The target is 4a-hydroxytetrahydrobiopterin dehydratase from an unclassified Ferrovum.

Target sequence: MTQLLPLTDQDIAQALSQTLNNWSYVSQRLIRKWHTKNWLESMAVVNQISIIAEKEQHHPNLTIKYSEVIVELYTHDINAITRLDVILADAIEKDIQGIIN

Starting antibody Fv (H: marks the heavy chain and L: the light, each numbered sequentially): VH: DVQLQESGPSLVKPSQTLSLTCSVTGDSSSFEYWSWIRKFPGNRLEYMGFVDKNGKTYYNPSLKSRISITRDTSKNQYYLDLNSVTTEDTATYYCANSLFDYWGQGTLVTVSA VL: DIVLTQSPATLSVTPGNSVSLSCRASQSVLLFFHWYQQKSHESPRLLIKYISERASGIPSRFSGSGSGTDFTLSINSVETEDFGMYFCQQTLSDPFTFGGGTKLEIK

This is the structural model for those sequences.
């Protein structure tokens, strides 16, 4: 388990170029958007993310729309991106690929 | 042009406190953490801990009851204290920056009666 | 703790030949994986950061690859100054850990 310390700018840049290449870094947040077919698919994505977040004991901000799910990650205790955010983002990316693909 | 250099005693008696200084020269404004690492006889490296620019510390759990890492930002110096040493603390001690791309030259500390 | 297991422990090579050094993590370390070189009587030197990015000043004969738990350092056409110890490191999880090292020596 990693202490709550901010990632360096280089850490974030490397994560976005490698394992999180479908994510973006905006306003000190990691952002991921999925296009979904309909509300039920959006709910399925959100439900799976909720299971993953509870397993990791780290939780995102979620926005659900009819055909889109938006995930926002940061560590609110320090208002920054930590290794916990990257771990959760990686877990979400891998699991949601199986649902959407 | 950034240099780190460790200093302190080369011989410490068991049960005493090992105290080392890391002196940093050059432009270290991009550093976010200052770490201590040690290398035991037999080439085993152990990450000991760090202090960040805000004074927050992280310590390897195996050392947490004995280790203290502190700083003096006005001198650009970073300090390691390791309490209650034994002969098993004999190692070469290094300081390094957060990306581990700058290391000091290392200082051998022998713990012996 | 994440255990990094390096193999082989010792690798003998004639200069000019190429080698690969292996490091396996006990669990995924994502991109937070790095390689170091340490020659006799010197400090460790960062070679490769974030799996595959060469650190500043590192010759192109060094390259890193892998993902998740399995990582490789490759040295094409080993030169005499390359002999020494090589360590892998993970910086994903507390505590940060190093592998046990691979000694690269002249055959």
């Amino acid at each position: 388990m990693t202490q709550l310390l901010p990632l360096t700018d280089q850490d974030i840049a490397q994560a976005l170029s490698q394992t999180l290449n479908n994510w973006s870094y905006v306003s000190q947040r990691l952002i991921r958007k999925w296009h979904t077919k309909n509300w039920l698919e959006s709910m399925a994505v959100v439900n799976q993310i909720s299971i993953i977040a509870e397993k990791e004991q780290h939780h995102p901000n979620l926005t659900i729309k009819y055909s889109e799910v938006i995930v926002e990650l940061y560590t609110h205790d320090i208002n920054a991106i930590t290794r916990l955010d990257v771990i959760l983002a990686d877990a979400i990316e891998k699991d949601i690929q199986g649902i959407i693909n | 042009d950034v240099q780190l250099q460790e200093s302190g005693p080369s011989l410490v008696k068991p049960s005493q406190t090992l105290s080392l200084t890391c002196s940093v020269t050059g432009d270290s404004s991009s550093f976010e953490y200052w770490s201590w690492i040690r290398k035991f006889p037999g080439n085993r490296l152990e990450y000991m801990g760090f202090v960040d620019k805000n004074g927050k510390t992280y310590y390897n759990p195996s050392l947490k009851s004995r280790i203290s890492i502190t700083r003096d930002t006005s001198k650009n110096q970073y300090y390691l204290d390791l309490n209650s040493v034994t002969t098993e603390d004999t190692a070469t001690y290094y300081c390094a920056n957060s990306l581990f791309d700058y290391w000091g030259q290392g200082t051998l500390v022998t713990v012996s009666a | 703790d994440i255990v990094l297991t390096q193999s082989p422990a010792t690798l003998s090579v004639t200069p000019g030949n190429s080698v690969s050094l292996s490091c396996r993590a006990s669990q995924s370390v994502l991109l937070f994986f790095h390689w170091y070189q340490q020659k006799s009587h010197e400090s460790p030197r960062l070679l490769i950061k974030y799996i595959s990015e060469r650190a500043s000043g590192i010759p192109s004969r060094f390259s890193g690859s892998g993902s998740g738990t399995d990582f490789t350092l490759s040295i094409n056409s080993v030169e005499t100054e390359d002999f020494g110890m090589y360590f892998c490191q993970q910086t994903l999880s507390d505590p940060f850990t190093f592998g046990g090292g691979t000694k690269l020596e002249i055959k």

All structures and binding outcomes here come from computation, and none has been measured.

Q: What does L:T91I do to predicted binding?

A: It impairs it. This CDR-L3 position hydrogen-bonds to target R83 through its backbone, and isoleucine keeps that bond. Elsewhere, contacts with target T8 and D11 disappear while others form at M1 and T2. The bulkier, nonpolar side chain may shift the fit, but its own contacts do not explain the decline.

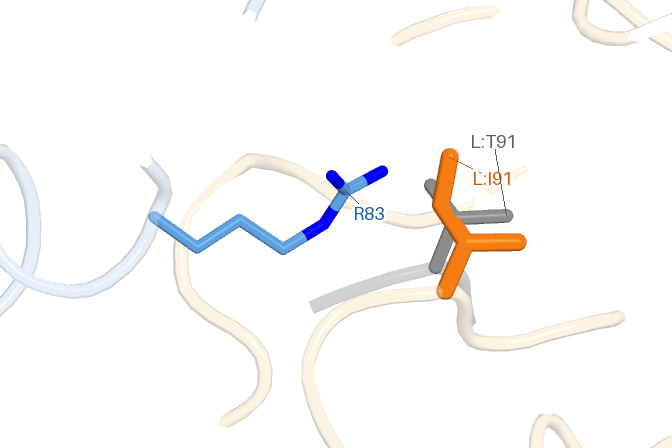
L:T91I beside target R83, with the old side chain in gray, the new one in orange and target residues in blue. In every panel, a dashed line is a polar contact in that particular model; the description keeps to bonds found in a majority of the models.

Q: Can I order L:Y50Q without worrying about losing binding?

A: No, predicted binding drops sharply. In CDR-L2, the tyrosine lies against Q10, D11 and Q14 of a target helix and hydrogen-bonds to D11. Glutamine keeps that bond and the Q14 contact but loses the packing against Q10 and D11. The ring's broad surface probably matters beyond its hydrogen bond.

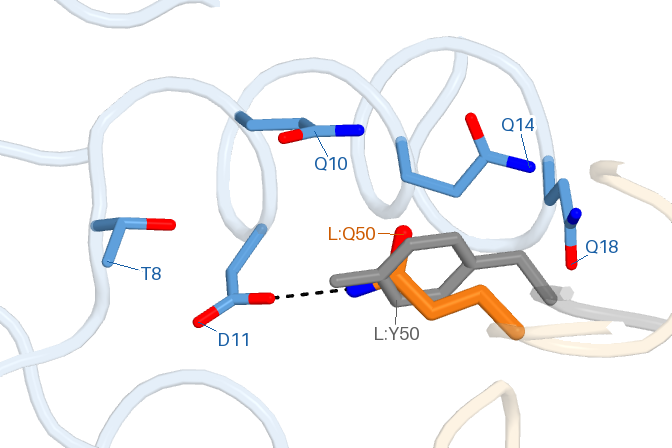
L:Y50Q with target T8, Q10, D11, Q14 and Q18.

Q: Is L:Y50S+L:S93L something I'd regret ordering, binding-wise?

A: Probably; modelled binding gets worse. Serine at L:50 still touches target Q14 but gives up Q10 and D11, hydrogen bond included. Leucine at L:93 in CDR-L3 gains a contact with target Q3. The missing ring is a plausible cause, though this candidate cannot separate the two replacements.

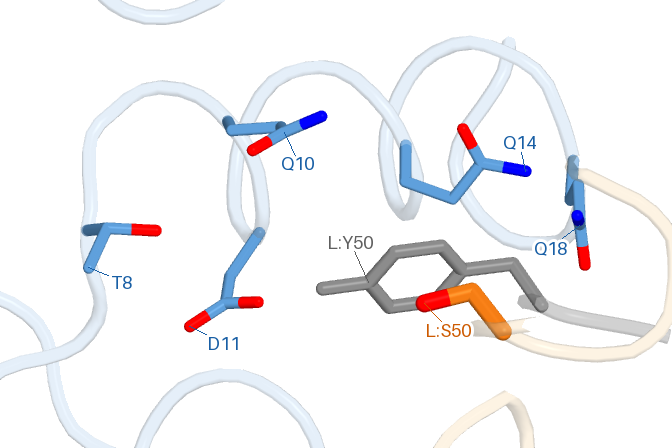
L:Y50S with target T8, Q10, D11, Q14 and Q18.

Q: Which is predicted to bind more tightly, L:S93R+L:D94N or the running best?

A: Neither; they look equivalent. L:S93 has no steady target contact, and arginine there only grazes target L5 and I87. Asparagine at L:94 trades faint contact with target M1 and T2 for packing against L5. This edge of CDR-L3 seems to tolerate a change in charge, but the pair is not kept.

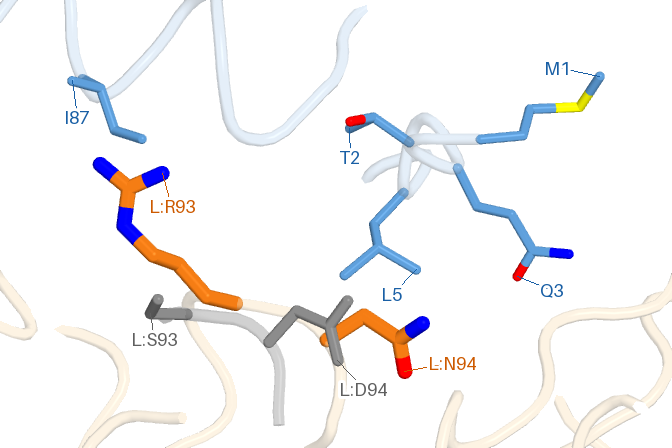
L:S93R+L:D94N with target M1, T2, Q3, L5 and I87.

Q: How does L:L92V affect predicted binding?

A: It weakens it. The CDR-L3 leucine rests against target I87, a good hydrophobic match. The shorter valine meets target R83 instead, and the neighbouring backbone hydrogen bond from L:T91 to R83 is lost. Leucine's reach may help seat the loop on this helix.

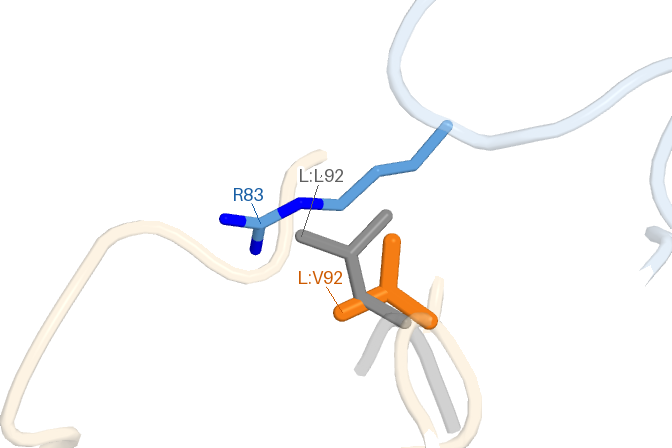
L:L92V near target R83, with the old binder laid onto the new pose.

Q: Can I order L:S93G and expect to keep binding?

A: Yes, binding is predicted to improve. Where serine makes no steady contact, glycine forms a backbone hydrogen bond to target T2. L:L92 also gains target R83, and H:Y58 moves from target Q3 to M1 and T2. Glycine's flexibility may let CDR-L3 settle against the target's N-terminal loop. This candidate becomes the running best.

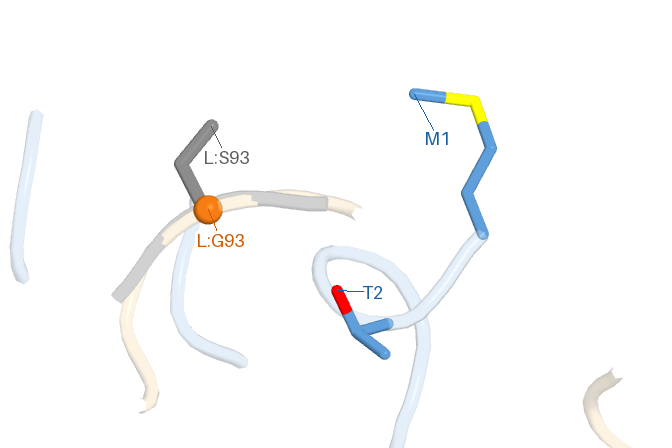
L:S93G with target M1 and T2.

Q: Would I regret ordering L:E53K?

A: Not really; predicted binding is about unchanged. The CDR-L2 glutamate hydrogen-bonds to target Q14, whereas lysine only brushes it, and L:L31 picks up target Q18. Neither that bond nor the negative charge appears essential. The running best stays as it is.

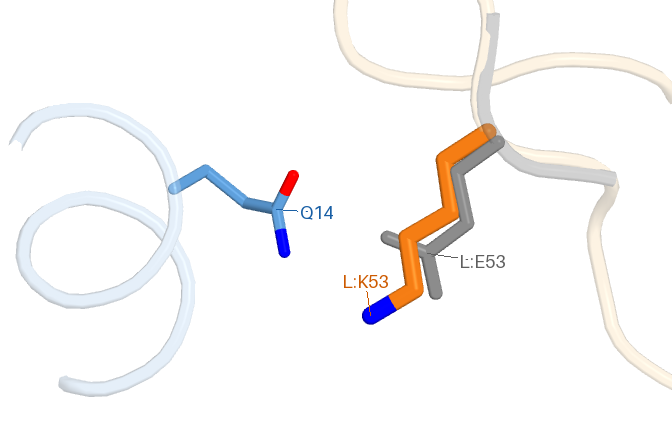
L:E53K beside target Q14.

Q: Compare H:Y33F with the running best: which is expected to bind more tightly?

A: They come out about level. In the running best, this CDR-H1 tyrosine leans on target L5, and phenylalanine does the same. The ring seems sufficient for that hydrophobic contact, with the hydroxyl adding little in this pose. Tyrosine stays.

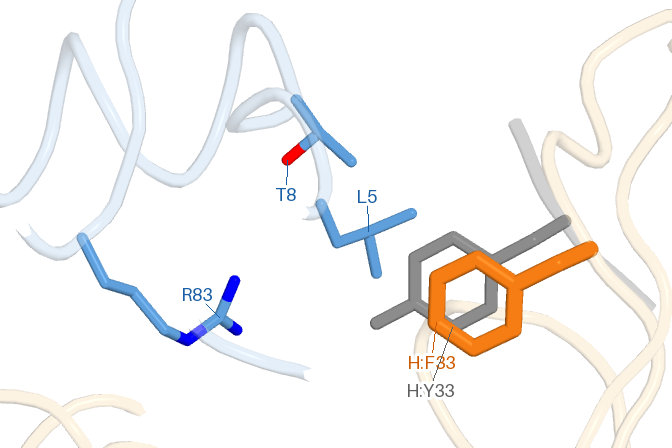
H:Y33F with target L5, T8 and R83.

Q: What is the predicted effect of L:L31F+L:E53K on binding?

A: It enhances binding. In CDR-L1, phenylalanine keeps leucine's contacts with target Q14 and A15 and also reaches V86, spanning two helices. L:K53 now lies against Q14 and hydrogen-bonds to it, while H:E32 gains a bond to the backbone of target D9. Since L:E53K alone changes little, the larger ring probably drives the gain, although the two may cooperate. Both replacements join the running best.

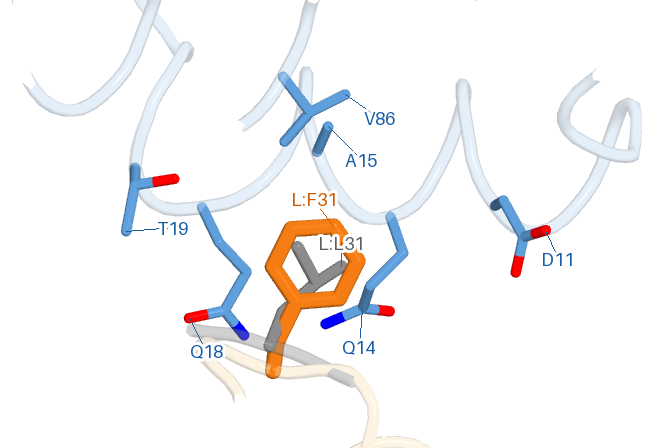
L:L31F with target D11, Q14, A15, Q18, T19 and V86.

Q: Is H:Y58A+L:F31L safe to order, as far as binding goes?

A: No, modelled binding falls. Alanine at H:58 in CDR-H2 loses the tyrosine's contacts with target Q3 and L5 and touches only M1. Returning L:31 to leucine gives up target V86. Each replacement removes an aromatic surface, so either or both could be responsible.

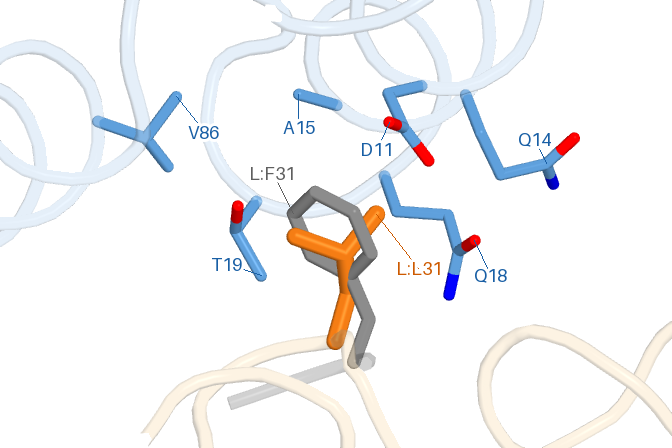
L:F31L with target D11, Q14, A15, Q18, T19 and V86.

Q: Is H:E32R+L:Y50L an order I'd regret?

A: Probably; predicted binding gets far worse. Arginine at H:32 in CDR-H1 removes a like-charge pairing with target D9, but it also loses the T8 contact and the bond to D9's backbone, bonding to the backbone of target P6 instead. Leucine at L:50 keeps target Q10 and Q14 but loses D11 and the hydrogen bonds to it. The result fits the other losses of L:Y50, though arginine may share the blame.

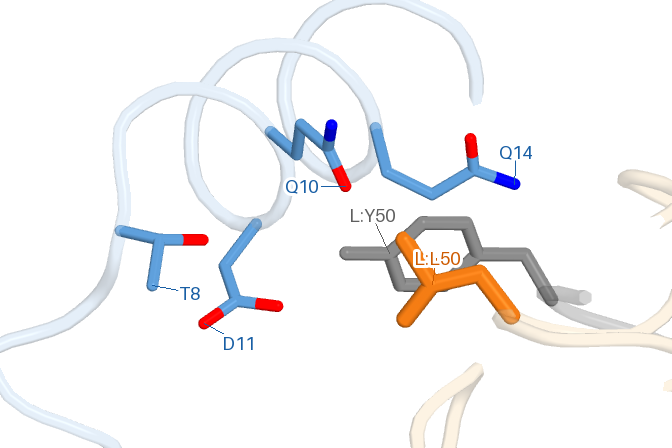
L:Y50L with target T8, Q10, D11 and Q14.

Q: Between L:L30M and the running best, which has the tighter predicted binding?

A: Neither stands out. This CDR-L1 leucine touches target I87, and methionine keeps that contact while extending to D90. A nonpolar chain probably gains little from meeting a charged aspartate. Leucine is retained.

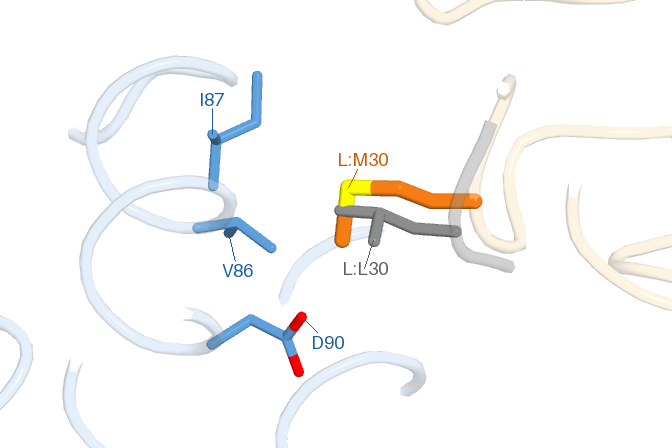
L:L30M with target V86, I87 and D90.

Q: What does H:L99I do to binding in the prediction?

A: It leaves it about the same. Both isomers sit against target Q10 from CDR-H3, so this contact seems indifferent to where the side chain branches. The replacement is not carried forward.

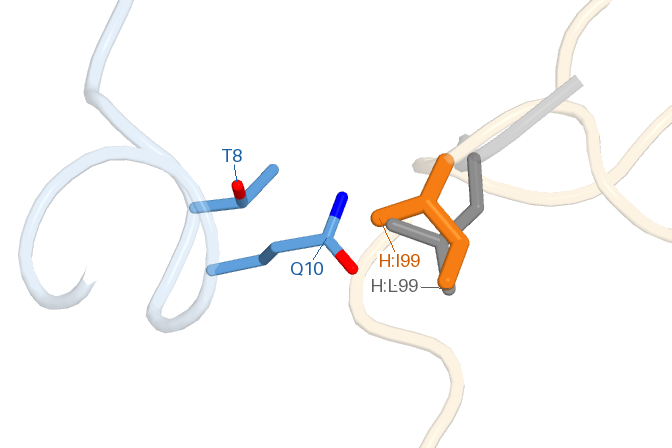
H:L99I with target T8 and Q10.

Q: Can I order H:E32Y+H:Y58L without risking binding?

A: No, a large drop is predicted. Tyrosine at H:32 keeps target T8 but loses the bond to D9's backbone. Leucine at H:58 shifts from target Q3 and L5 to M1 and T2. The backbone bond from H:Y59 to target Q3 also goes, as does the contact between L:F32 and target D11. The heavy chain's hold on the N-terminal loop seems disturbed, but neither replacement can be singled out.

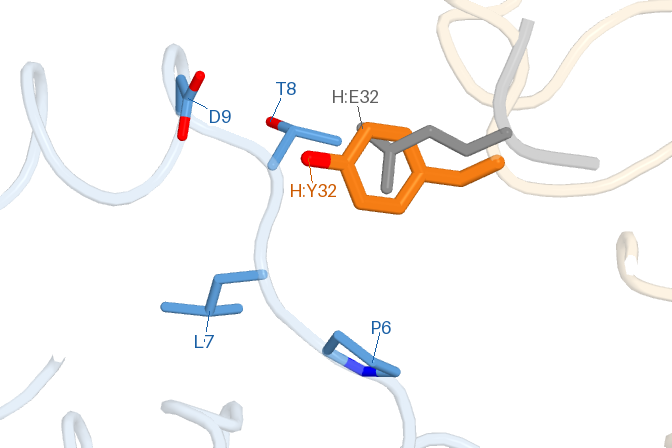
H:E32Y with target P6, L7, T8 and D9, with the old binder laid onto the new pose.

Q: Would ordering H:F50T be a cause for regret?

A: No, it improves predicted binding. Threonine in CDR-H2 keeps phenylalanine's contact with target L5. H:Y33 now reaches L5 too, and H:Y58 trades target Q3 for L4 and P6, although hydrogen bonds to Q3 from H:Y59 and L:D94 are lost. The smaller side chain may make room for the target's loop to nestle between the tyrosines. The replacement is kept.

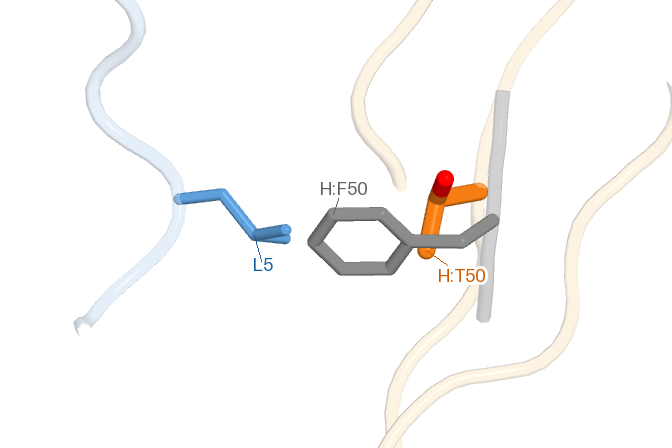
H:F50T beside target L5.

The best design overall carries H:F50T+L:L31F+L:E53K+L:S93G. It is predicted to bind far better than the starting antibody, with a confidently modelled interface.

Final sequence: VH: DVQLQESGPSLVKPSQTLSLTCSVTGDSSSFEYWSWIRKFPGNRLEYMGTVDKNGKTYYNPSLKSRISITRDTSKNQYYLDLNSVTTEDTATYYCANSLFDYWGQGTLVTVSA VL: DIVLTQSPATLSVTPGNSVSLSCRASQSVLFFFHWYQQKSHESPRLLIKYISKRASGIPSRFSGSGSGTDFTLSINSVETEDFGMYFCQQTLGDPFTFGGGTKLEIK

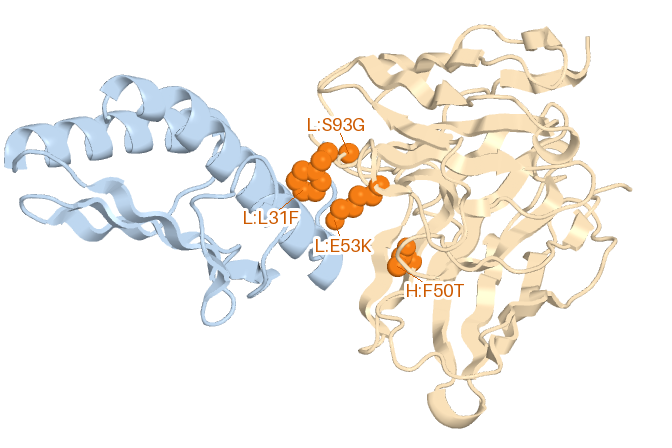
The final complex, with the target in pale blue, the binder in pale orange and the side chains that differ from the start as orange spheres.

Against this target's helices, the predictions favor broad aromatic side chains and hydrophobic reach. They favor tyrosine at L:50, covering target Q10, D11 and Q14 and hydrogen-bonding to D11, and phenylalanine at L:31, bridging target Q14 and A15 to V86. Leucine suits L:92 against target I87, and threonine is preferred to isoleucine at L:91 beside target R83.

Along the target's N-terminal loop, the predictions favor small residues that leave room: glycine at L:93 and threonine at H:50, with the rings of H:Y33 and H:Y58 around target L5. Similar hydrophobic side chains are tolerated at L:30, H:33 and H:99, and either glutamate or lysine serves at L:53.

The changes to avoid are replacing L:Y50 and shortening L:L92. H:Y58 and H:E32 also look worth keeping, despite the like charge between H:E32 and target D9, though that evidence comes only from paired replacements.